# Mutating a nanobody against a recombinase family protein

The target is a recombinase family protein from Gammaproteobacteria.

Target sequence: MSAQIGYIRVSSVLQNTERQLLNVELDKIFEDKCSGKDTERPALKQLLEYAREGDVVHCHDISRMARNTEDLLRLVKDFNADGITLKFHKENFIFDGTNNPMQQLMLTMLGGIYQFERTMNWFN

Starting nanobody, numbered sequentially along the chain: QVQLVESGGGLVQAGGSLRLSCAASGSTTVLHSMGWYRQAPGKQREVVATSNKDGRIFYADSVKGRFTISRDNDKNTVDLQMNNLKPEDTADYYCRAIERLSPYEYHVYWGQGTQVTVSS

Co-folded model of the target and the binder:
């Protein structure tokens, strides 16, 4: 039986972010709270240890889970290597580790964005 | 292990009222959230109303002003008063509860559902 797992990140400063995944039928939820400069994600770490092959991880949007493009690419790689599907509902992006053309396009685009970001940061 | 039992569904004419009840057993603490979802034939399950233990309440736009959620934290029960019912409210209604296991981890429980049919 595959588990439907939700990842939620909320901020005490951003009250409008508290309504994530309302219509998704979940079995378990992992929640991180962001405060100040703290970028630790202990709930995401626990989720990665909990999830198993065939599970689906749901997140409202990319910004709730990934800190930047490099982080997103790493997370997708890690989840898919373990046979875990990652779904972002706002963007309607699904990463299940298959070679389907839409996922390849999304990964190629993200890789290009990451390289651009590195190039611009180098000049700064 | 938390178990949820819904009651109060049935057949009612449009404009009528029903009251759904849900009781949670198997928890010694106040559940973090309790609420109601519904699923009409051929549609995805959708939120109707939720009540957190801190008093925050949410209603879907389609039911605002007609439905009222109420909760008894001591008994871990949640009720949904449904007034001015419409045929589009016809669905299976499911109780959902969220148990906080730790600062980071929540377990989600679903009831088996109760059918509400609103005839014109």
């Amino acid at each position: 039986m595959s588990a439907q797992i939700g990842y939620i990140r909320v901020s005490s400063v951003l009250q409008n972010t508290e309504r994530q995944l309302l219509n998704v039928e979940l079995d378990k939820i992992f929640e991180d709270k962001c405060s100040g400069k703290d970028t630790e994600r202990p709930a995401l770490k626990q989720l990665l240890e909990y999830a198993r092959e065939g599970d689906v991880v749901h997140c409202h949007d990319i910004s709730r889970m990934a800190r930047n493009t490099e982080d997103l690419l790493r997370l997708v790689k890690d989840f898919n290597a373990d046979g875990i599907t990652l779904k972002f509902h706002k963007e309607n992006f699904i990463f299940d580790g298959t070679n389907n053309p839409m996922q390849q396009l999304m990964l190629t685009m993200l890789g290009g964005i990451y390289q651009f970001e590195r190039t611009m940061n180098w000049f700064n | 292990q938390v178990q949820l039992v819904e009651s109060g569904g049935g057949l009612v004419q449009a404009g009528g009222s029903l009251r759904l009840s849900c009781a949670a057993s198997g928890s010694t603490t106040v559940l973090h959230s309790m609420g109601w979802y519904r699923q009409a034939p051929g549609k995805q399950r959708e939120v109707v109303a939720t009540s957190n233990k801190d008093g925050r309440i949410f209603y879907a736009d389609s039911v605002k002003g007609r439905f009222t959620i109420s909760r008894d934290n001591d008994k871990n029960t949640v009720d949904l008063q449904m007034n001015n019912l419409k045929p589009e409210d016809t669905a299976d209604y499911y109780c959902r509860a969220i148990e906080r296991l730790s600062p980071y981890e929540y377990h989600v429980y679903w009831g088996q559902g109760t059918q509400v049919t609103v005839s014109s």

All structures and effects on binding described here are computed predictions, not laboratory measurements.

## 1. Thr50→Arg + Val108→Asp

The nanobody's Thr50, in CDR2, has no steady contact with the target. Its Val108, in CDR3, rests against target Leu26, Asp27 and Ile29 and shares a backbone hydrogen bond with Asp27.

Predicted binding is greatly reduced, so the starting design remains the current lead. The mutant cannot be placed reliably on the target. Burying a charge beside nonpolar side chains is a plausible cause, though Arg50 may contribute.

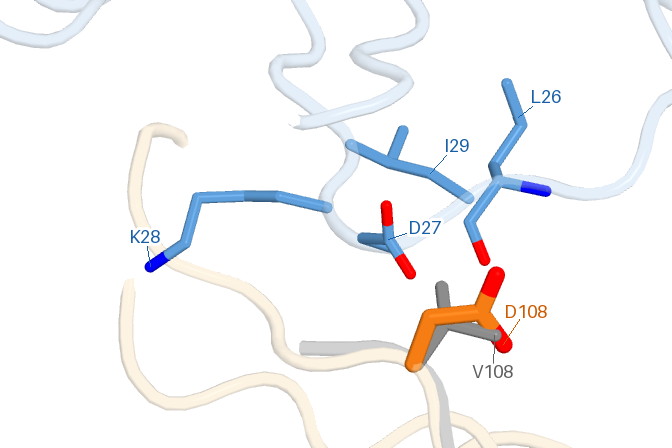
Val108→Asp is overlaid on the earlier pose, with the old side chain gray, the new one orange and target Leu26, Asp27, Lys28 and Ile29 blue. Dashes in these pictures mark polar contacts in a single prediction; the description keeps to bonds found in a majority of the models.

## 2. Ile98→Phe + Arg100→Tyr

In CDR3, Ile98 grazes target Ile29, while Arg100 sits near another positive charge, target Lys33.

The pair is expected to hurt binding badly and is dropped. No dependable binding arrangement emerges. Any relief of charge repulsion seems to be outweighed, perhaps because one or both rings disturb the loop.

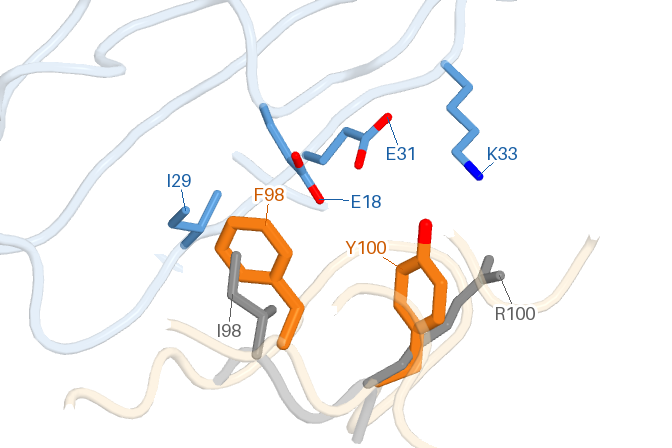
Ile98→Phe + Arg100→Tyr is shown with target Glu18, Ile29, Glu31 and Lys33.

## 3. Phe58→Lys

Phe58, in CDR2, lies against target Arg19 and Leu22.

The modelled interaction gets weaker, and Phe58 stays. Lysine loses that packing and brings a positive charge near target Arg19, both of which probably count against it.

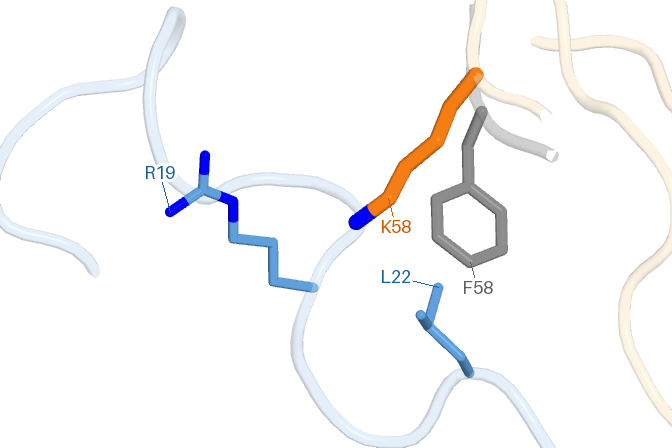
Phe58→Lys appears beside target Arg19 and Leu22.

## 4. Thr50→Leu

Small, polar Thr50 in CDR2 has no consistent partner on the target.

Predicted binding is improved, and this mutant becomes the current lead. Leu50 lightly touches target Leu22, and framework Val47 now packs against that residue too. The gain may come from a more complete nonpolar surface around the target's leucine.

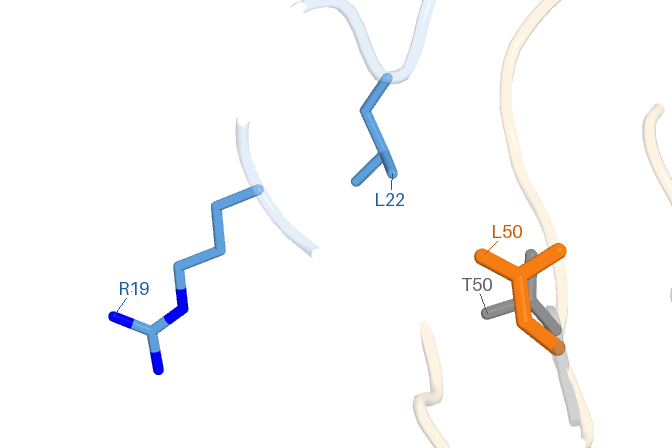
Thr50→Leu is shown with target Arg19 and Leu22.

## 5. Val108→His

Val108 of CDR3 nestles against target Leu26, Asp27 and Ile29, bonding to the backbone of Asp27.

Histidine is predicted to diminish binding sharply and is not kept. The nanobody's placement becomes uncertain. Since nothing else changes, the site seems to need a compact, nonpolar side chain and to accommodate a larger polar ring poorly.

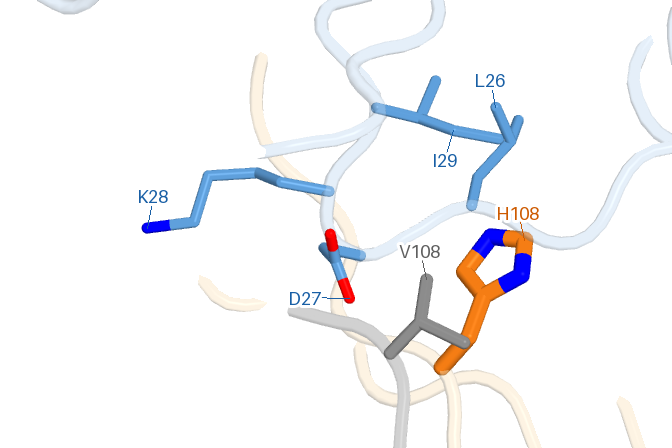
Val108→His is drawn among target Leu26, Asp27, Lys28 and Ile29.

## 6. Pro103→Leu + Tyr104→Asp

In CDR3, Pro103 brushes target Glu31. Tyr104 forms a backbone hydrogen bond with that glutamate and leans on Pro42, Ala43 and Gln46 in a target helix.

The modelled interaction gets much weaker, so the current lead stands. No convincing complex forms in the prediction. Short, charged aspartate probably cannot replace a ring against the helix, and removing proline may also loosen the loop.

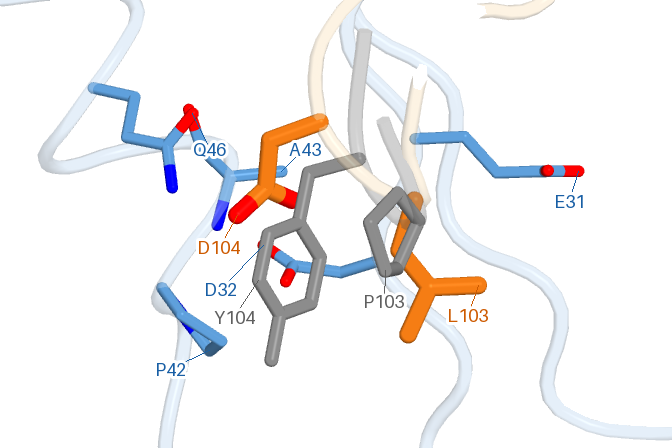
Pro103→Leu + Tyr104→Asp is overlaid on the earlier pose near target Glu31, Pro42, Ala43 and Gln46.

## 7. Phe58→Met

In the current lead, Phe58 of CDR2 packs against target Leu22.

Predicted binding is essentially unchanged, and Phe58 is retained. Methionine makes the same contact, suggesting that another nonpolar side chain can serve here. In the framework, Gln44 gains a hydrogen bond to the backbone of target Asn23, while Val47 loses its packing against target Leu22.

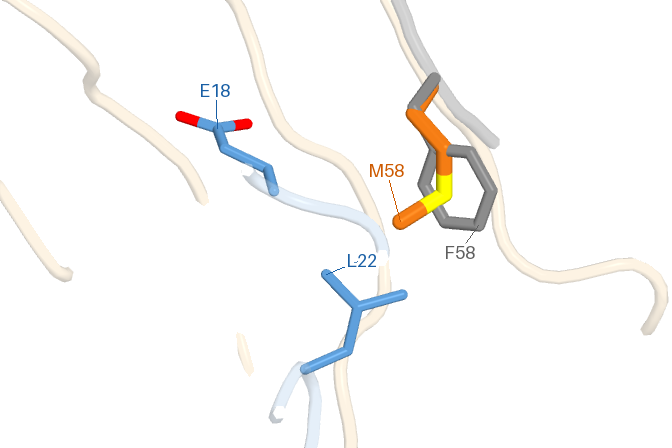
Phe58→Met appears with target Glu18 and Leu22.

## 8. Tyr104→His + Tyr106→Arg

Both CDR3 tyrosines bond to the backbone of a target strand, and Tyr104 also covers the nearby helix. Tyr106 lies across target Ile29 and Glu31 and hydrogen-bonds to the latter.

Together these mutations are expected to hurt binding severely, and neither is kept. The mutant has no reliable position on the target. Lost aromatic packing is a likely reason, though the two effects cannot be separated.

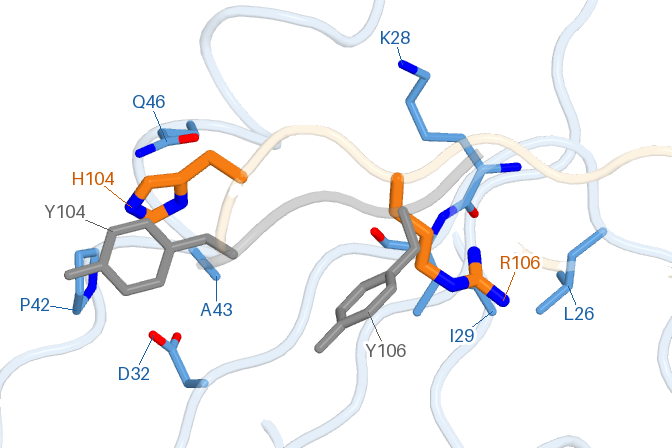
Tyr104→His + Tyr106→Arg is overlaid on the earlier pose beside target Ile29, Pro42, Ala43 and Gln46.

## 9. Phe58→Tyr + Pro103→Lys

Phe58 in CDR2 rests on target Leu22, and Pro103 in CDR3 just reaches target Glu31.

The combination is predicted to boost binding and joins Leu50 in the current lead. Tyr58 keeps the same packing, and Lys103 still only skims target Glu31, so the contacts do not explain the gain. Loose attraction between lysine and glutamate is possible, but neither mutation can be credited alone.

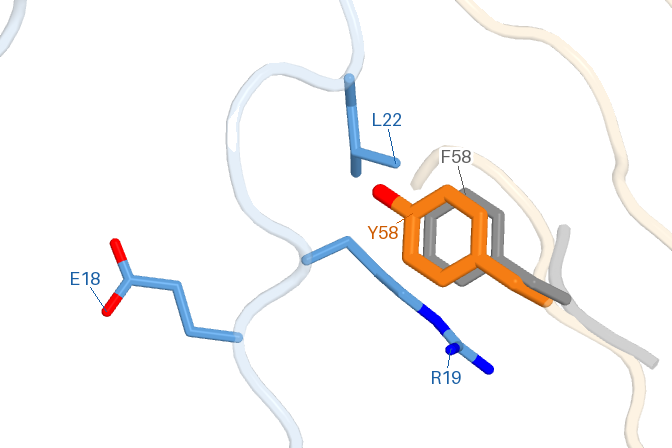
Phe58→Tyr is shown with target Glu18, Arg19 and Leu22.

## 10. Asn52→Asp + Val108→Glu

Asn52 in CDR2 makes no lasting target contact, whereas Val108 in CDR3 sits against target Leu26, Asp27 and Ile29.

Predicted binding is greatly reduced, and the mutant is set aside. How it would sit on the target is unclear. Asp52 may play a part, but glutamate at 108 fits the pattern seen with aspartate and histidine: polar side chains appear unsuited to this patch.

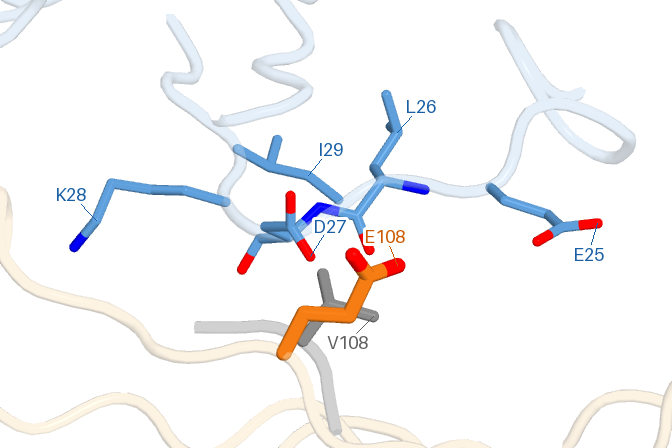
Val108→Glu is overlaid on the earlier pose near target Leu26, Asp27, Lys28 and Ile29.

## 11. Ser102→Asp + Tyr104→Phe

Within CDR3, Ser102 grazes target Gln46. Tyr104 contacts target Pro42, Ala43 and Gln46 and the backbone of Glu31.

The modelled interaction gets far weaker, leaving the current lead in place. Both new residues keep the old contacts, which therefore offer no explanation. The added negative charge may be unfavorable near the target's acidic residues, or the tyrosine hydroxyl may matter.

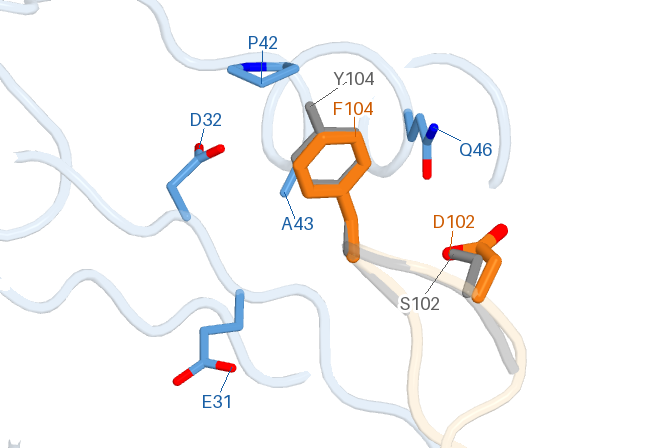
Ser102→Asp + Tyr104→Phe is drawn with target Glu31, Asp32, Pro42, Ala43 and Gln46.

## 12. Glu105→Gln + His107→Asp

Glu105 of CDR3 packs against target Lys28 and Phe30 and forms a salt bridge with the lysine. Nearby in the loop, His107 hydrogen-bonds to that same lysine.

This pair is expected to help binding and is carried into the current lead. Asp107 now supplies the salt bridge, while Gln105 hydrogen-bonds to target Lys28 and Gln46 and stays against Phe30. The benefit plausibly comes from preserving a charge pair while adding a link to the helix.

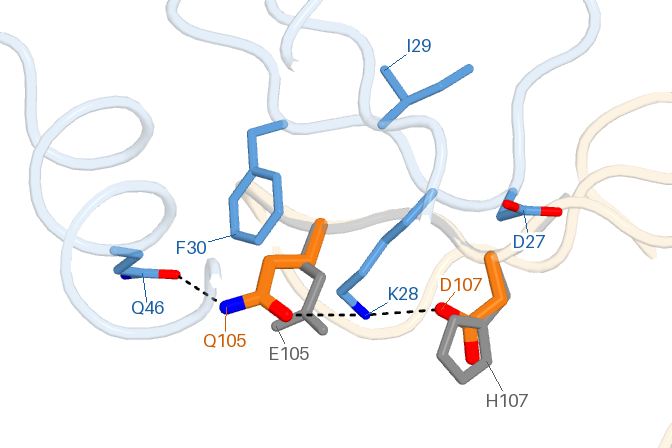
Glu105→Gln + His107→Asp appears with target Lys28, Phe30 and Gln46.

## 13. His32→Tyr + Gln105→Glu

His32 in CDR1 has no regular target partner. Gln105 in CDR3 bonds to target Lys28 and Gln46 and rests on Phe30.

Predicted binding is about the same, so neither mutation is adopted. Tyr32 makes glancing contact with target Thr17 and Glu18. Glu105 regains its salt bridge to target Lys28 but loses the bond to Gln46. With Asp107 present, either residue seems acceptable at 105, unless Tyr32 masks a difference.

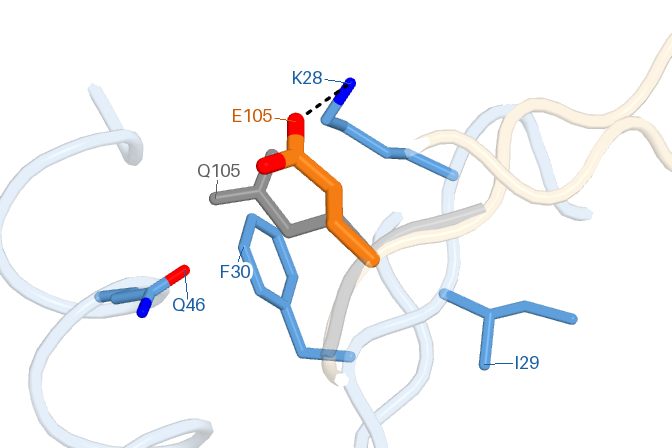
Gln105→Glu is shown with target Lys28, Ile29, Phe30 and Gln46.

## 14. Leu50→Lys + Asn52→Tyr

In the current lead's CDR2, Leu50 lightly touches target Arg19 and Leu22, and Asn52 brushes that arginine.

The mutations are predicted to diminish binding greatly and are discarded. Lys50 skims target Glu18 and Leu22, while Tyr52 packs against and hydrogen-bonds to the glutamate. A positive charge beside target Leu22 and near Arg19 may cost more than these contacts return. That would fit the earlier Arg50 mutant, although neither charge is tested alone.

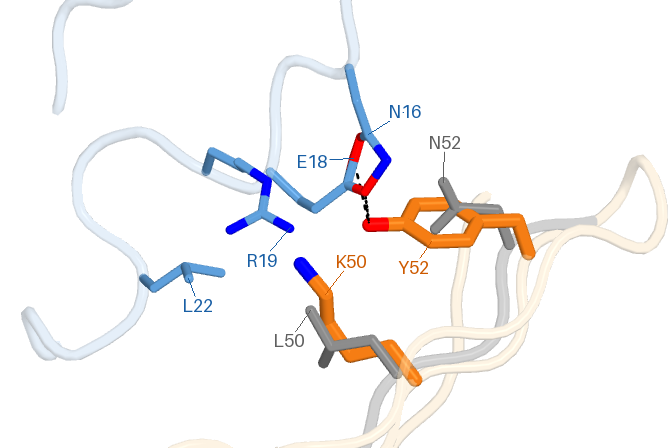
Leu50→Lys + Asn52→Tyr is drawn with target Asn16, Glu18, Arg19 and Leu22.

## 15. Gln105→Ile + Tyr106→Arg

In CDR3, Gln105 hydrogen-bonds to target Lys28 and Gln46 and touches Phe30. Tyr106 covers target Ile29 and Glu31, with hydrogen bonds to both.

Predicted binding is reduced, and the current lead holds. Ile105 packs against target Lys28 and Phe30 without the hydrogen bonds. Arg106 keeps the backbone bond to target Ile29 and forms a salt bridge with Glu31, but the ring's packing is gone. Elsewhere, the nanobody's Val47 and Tyr104 stop packing against target Leu22 and Gln46, respectively. The new charge pair apparently cannot offset these losses.

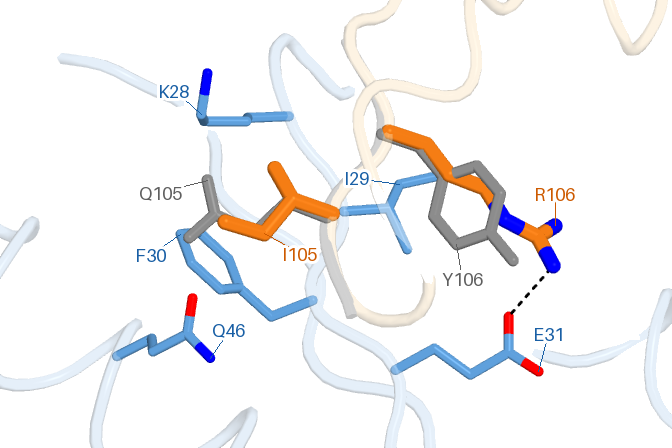
Gln105→Ile + Tyr106→Arg appears with target Lys28, Ile29, Phe30, Glu31 and Gln46.

## 16. Gln105→Phe + Tyr106→Lys

Gln105 of CDR3 links target Lys28 and Gln46 while resting on Phe30, and Tyr106 lies over target Ile29 and Glu31.

The modelled interaction becomes much weaker, so both mutations are dropped. Phe105 packs against target Lys28 and Phe30. Lys106 retains the backbone bond, and both it and the nanobody's Arg100 form salt bridges with target Glu31. Again, added charge pairs seem a poor exchange for tyrosine's packing and glutamine's hydrogen bonds.

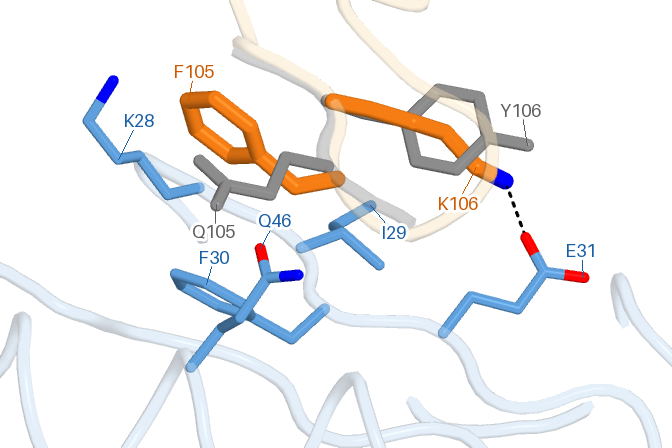
Gln105→Phe + Tyr106→Lys is shown with target Lys28, Ile29, Phe30, Glu31 and Gln46.

## 17. Gln105→His + Asp107→Glu

Both CDR3 residues engage target Lys28, Gln105 through a hydrogen bond and Asp107 through a salt bridge. Gln105 also reaches target Phe30 and Gln46.

The pair is expected to hurt binding and is not carried forward. Glu107 keeps the salt bridge and packs against the lysine, and the nanobody's Arg56 gains contact with target Gln15. His105 rests on target Lys28 and Phe30 but lacks glutamine's hydrogen bonds. That loss may be responsible, though the longer acid at 107 could also fit less well.

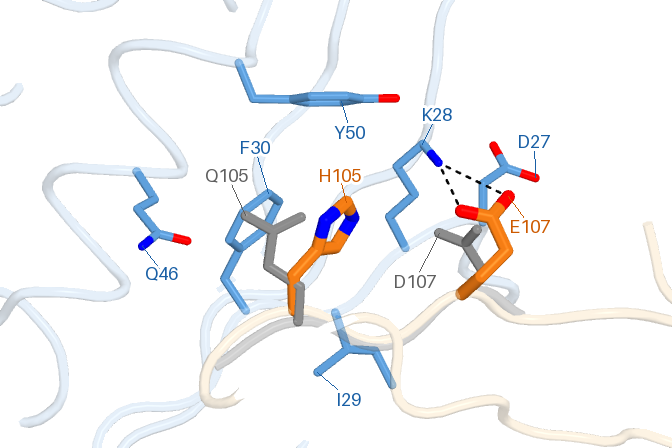
Gln105→His + Asp107→Glu is drawn with target Asp27, Lys28, Phe30 and Gln46.

## The final design and what this target wants

The best design is mutant 12, which carries Thr50→Leu + Phe58→Tyr + Pro103→Lys + Glu105→Gln + His107→Asp. Its predicted binding is greatly improved over the start, and its interface is modelled with confidence.

Final sequence: QVQLVESGGGLVQAGGSLRLSCAASGSTTVLHSMGWYRQAPGKQREVVALSNKDGRIYYADSVKGRFTISRDNDKNTVDLQMNNLKPEDTADYYCRAIERLSKYQYDVYWGQGTQVTVSS

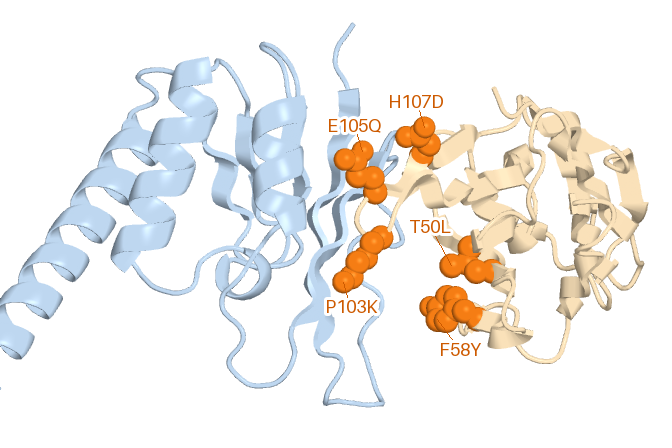
The final complex shows the target in pale blue and the nanobody in pale orange, with side chains that differ from the start as orange spheres.

The predictions favor a CDR3 that runs along the target's strand, with nanobody positions 104, 106 and 108 bonding to the backbone of target Glu31, Ile29 and Asp27. They favor tyrosine at 104 and 106 and compact, nonpolar valine at 108. Between these, the preferred arrangement is glutamine or glutamate at 105 and aspartate at 107, both engaging target Lys28.

Around target Leu22, the predictions favor nonpolar packing: leucine at nanobody position 50 and an aromatic residue or methionine at 58. Tyr58 and Lys103 are supported only as a pair. Framework Tyr37, Arg45, Val47 and Trp110 hold the target loop from Leu22 to Leu26, although no mutant tests them.

The predictions argue against polar or charged side chains at nanobody position 108, positive charges at 50 or 58, and trading the CDR3 tyrosines for salt bridges. They also disfavor Phe98 with Tyr100, and Asp102 with Phe104. Much of this evidence comes from paired mutations, so it is firmer for the combinations than for either member alone.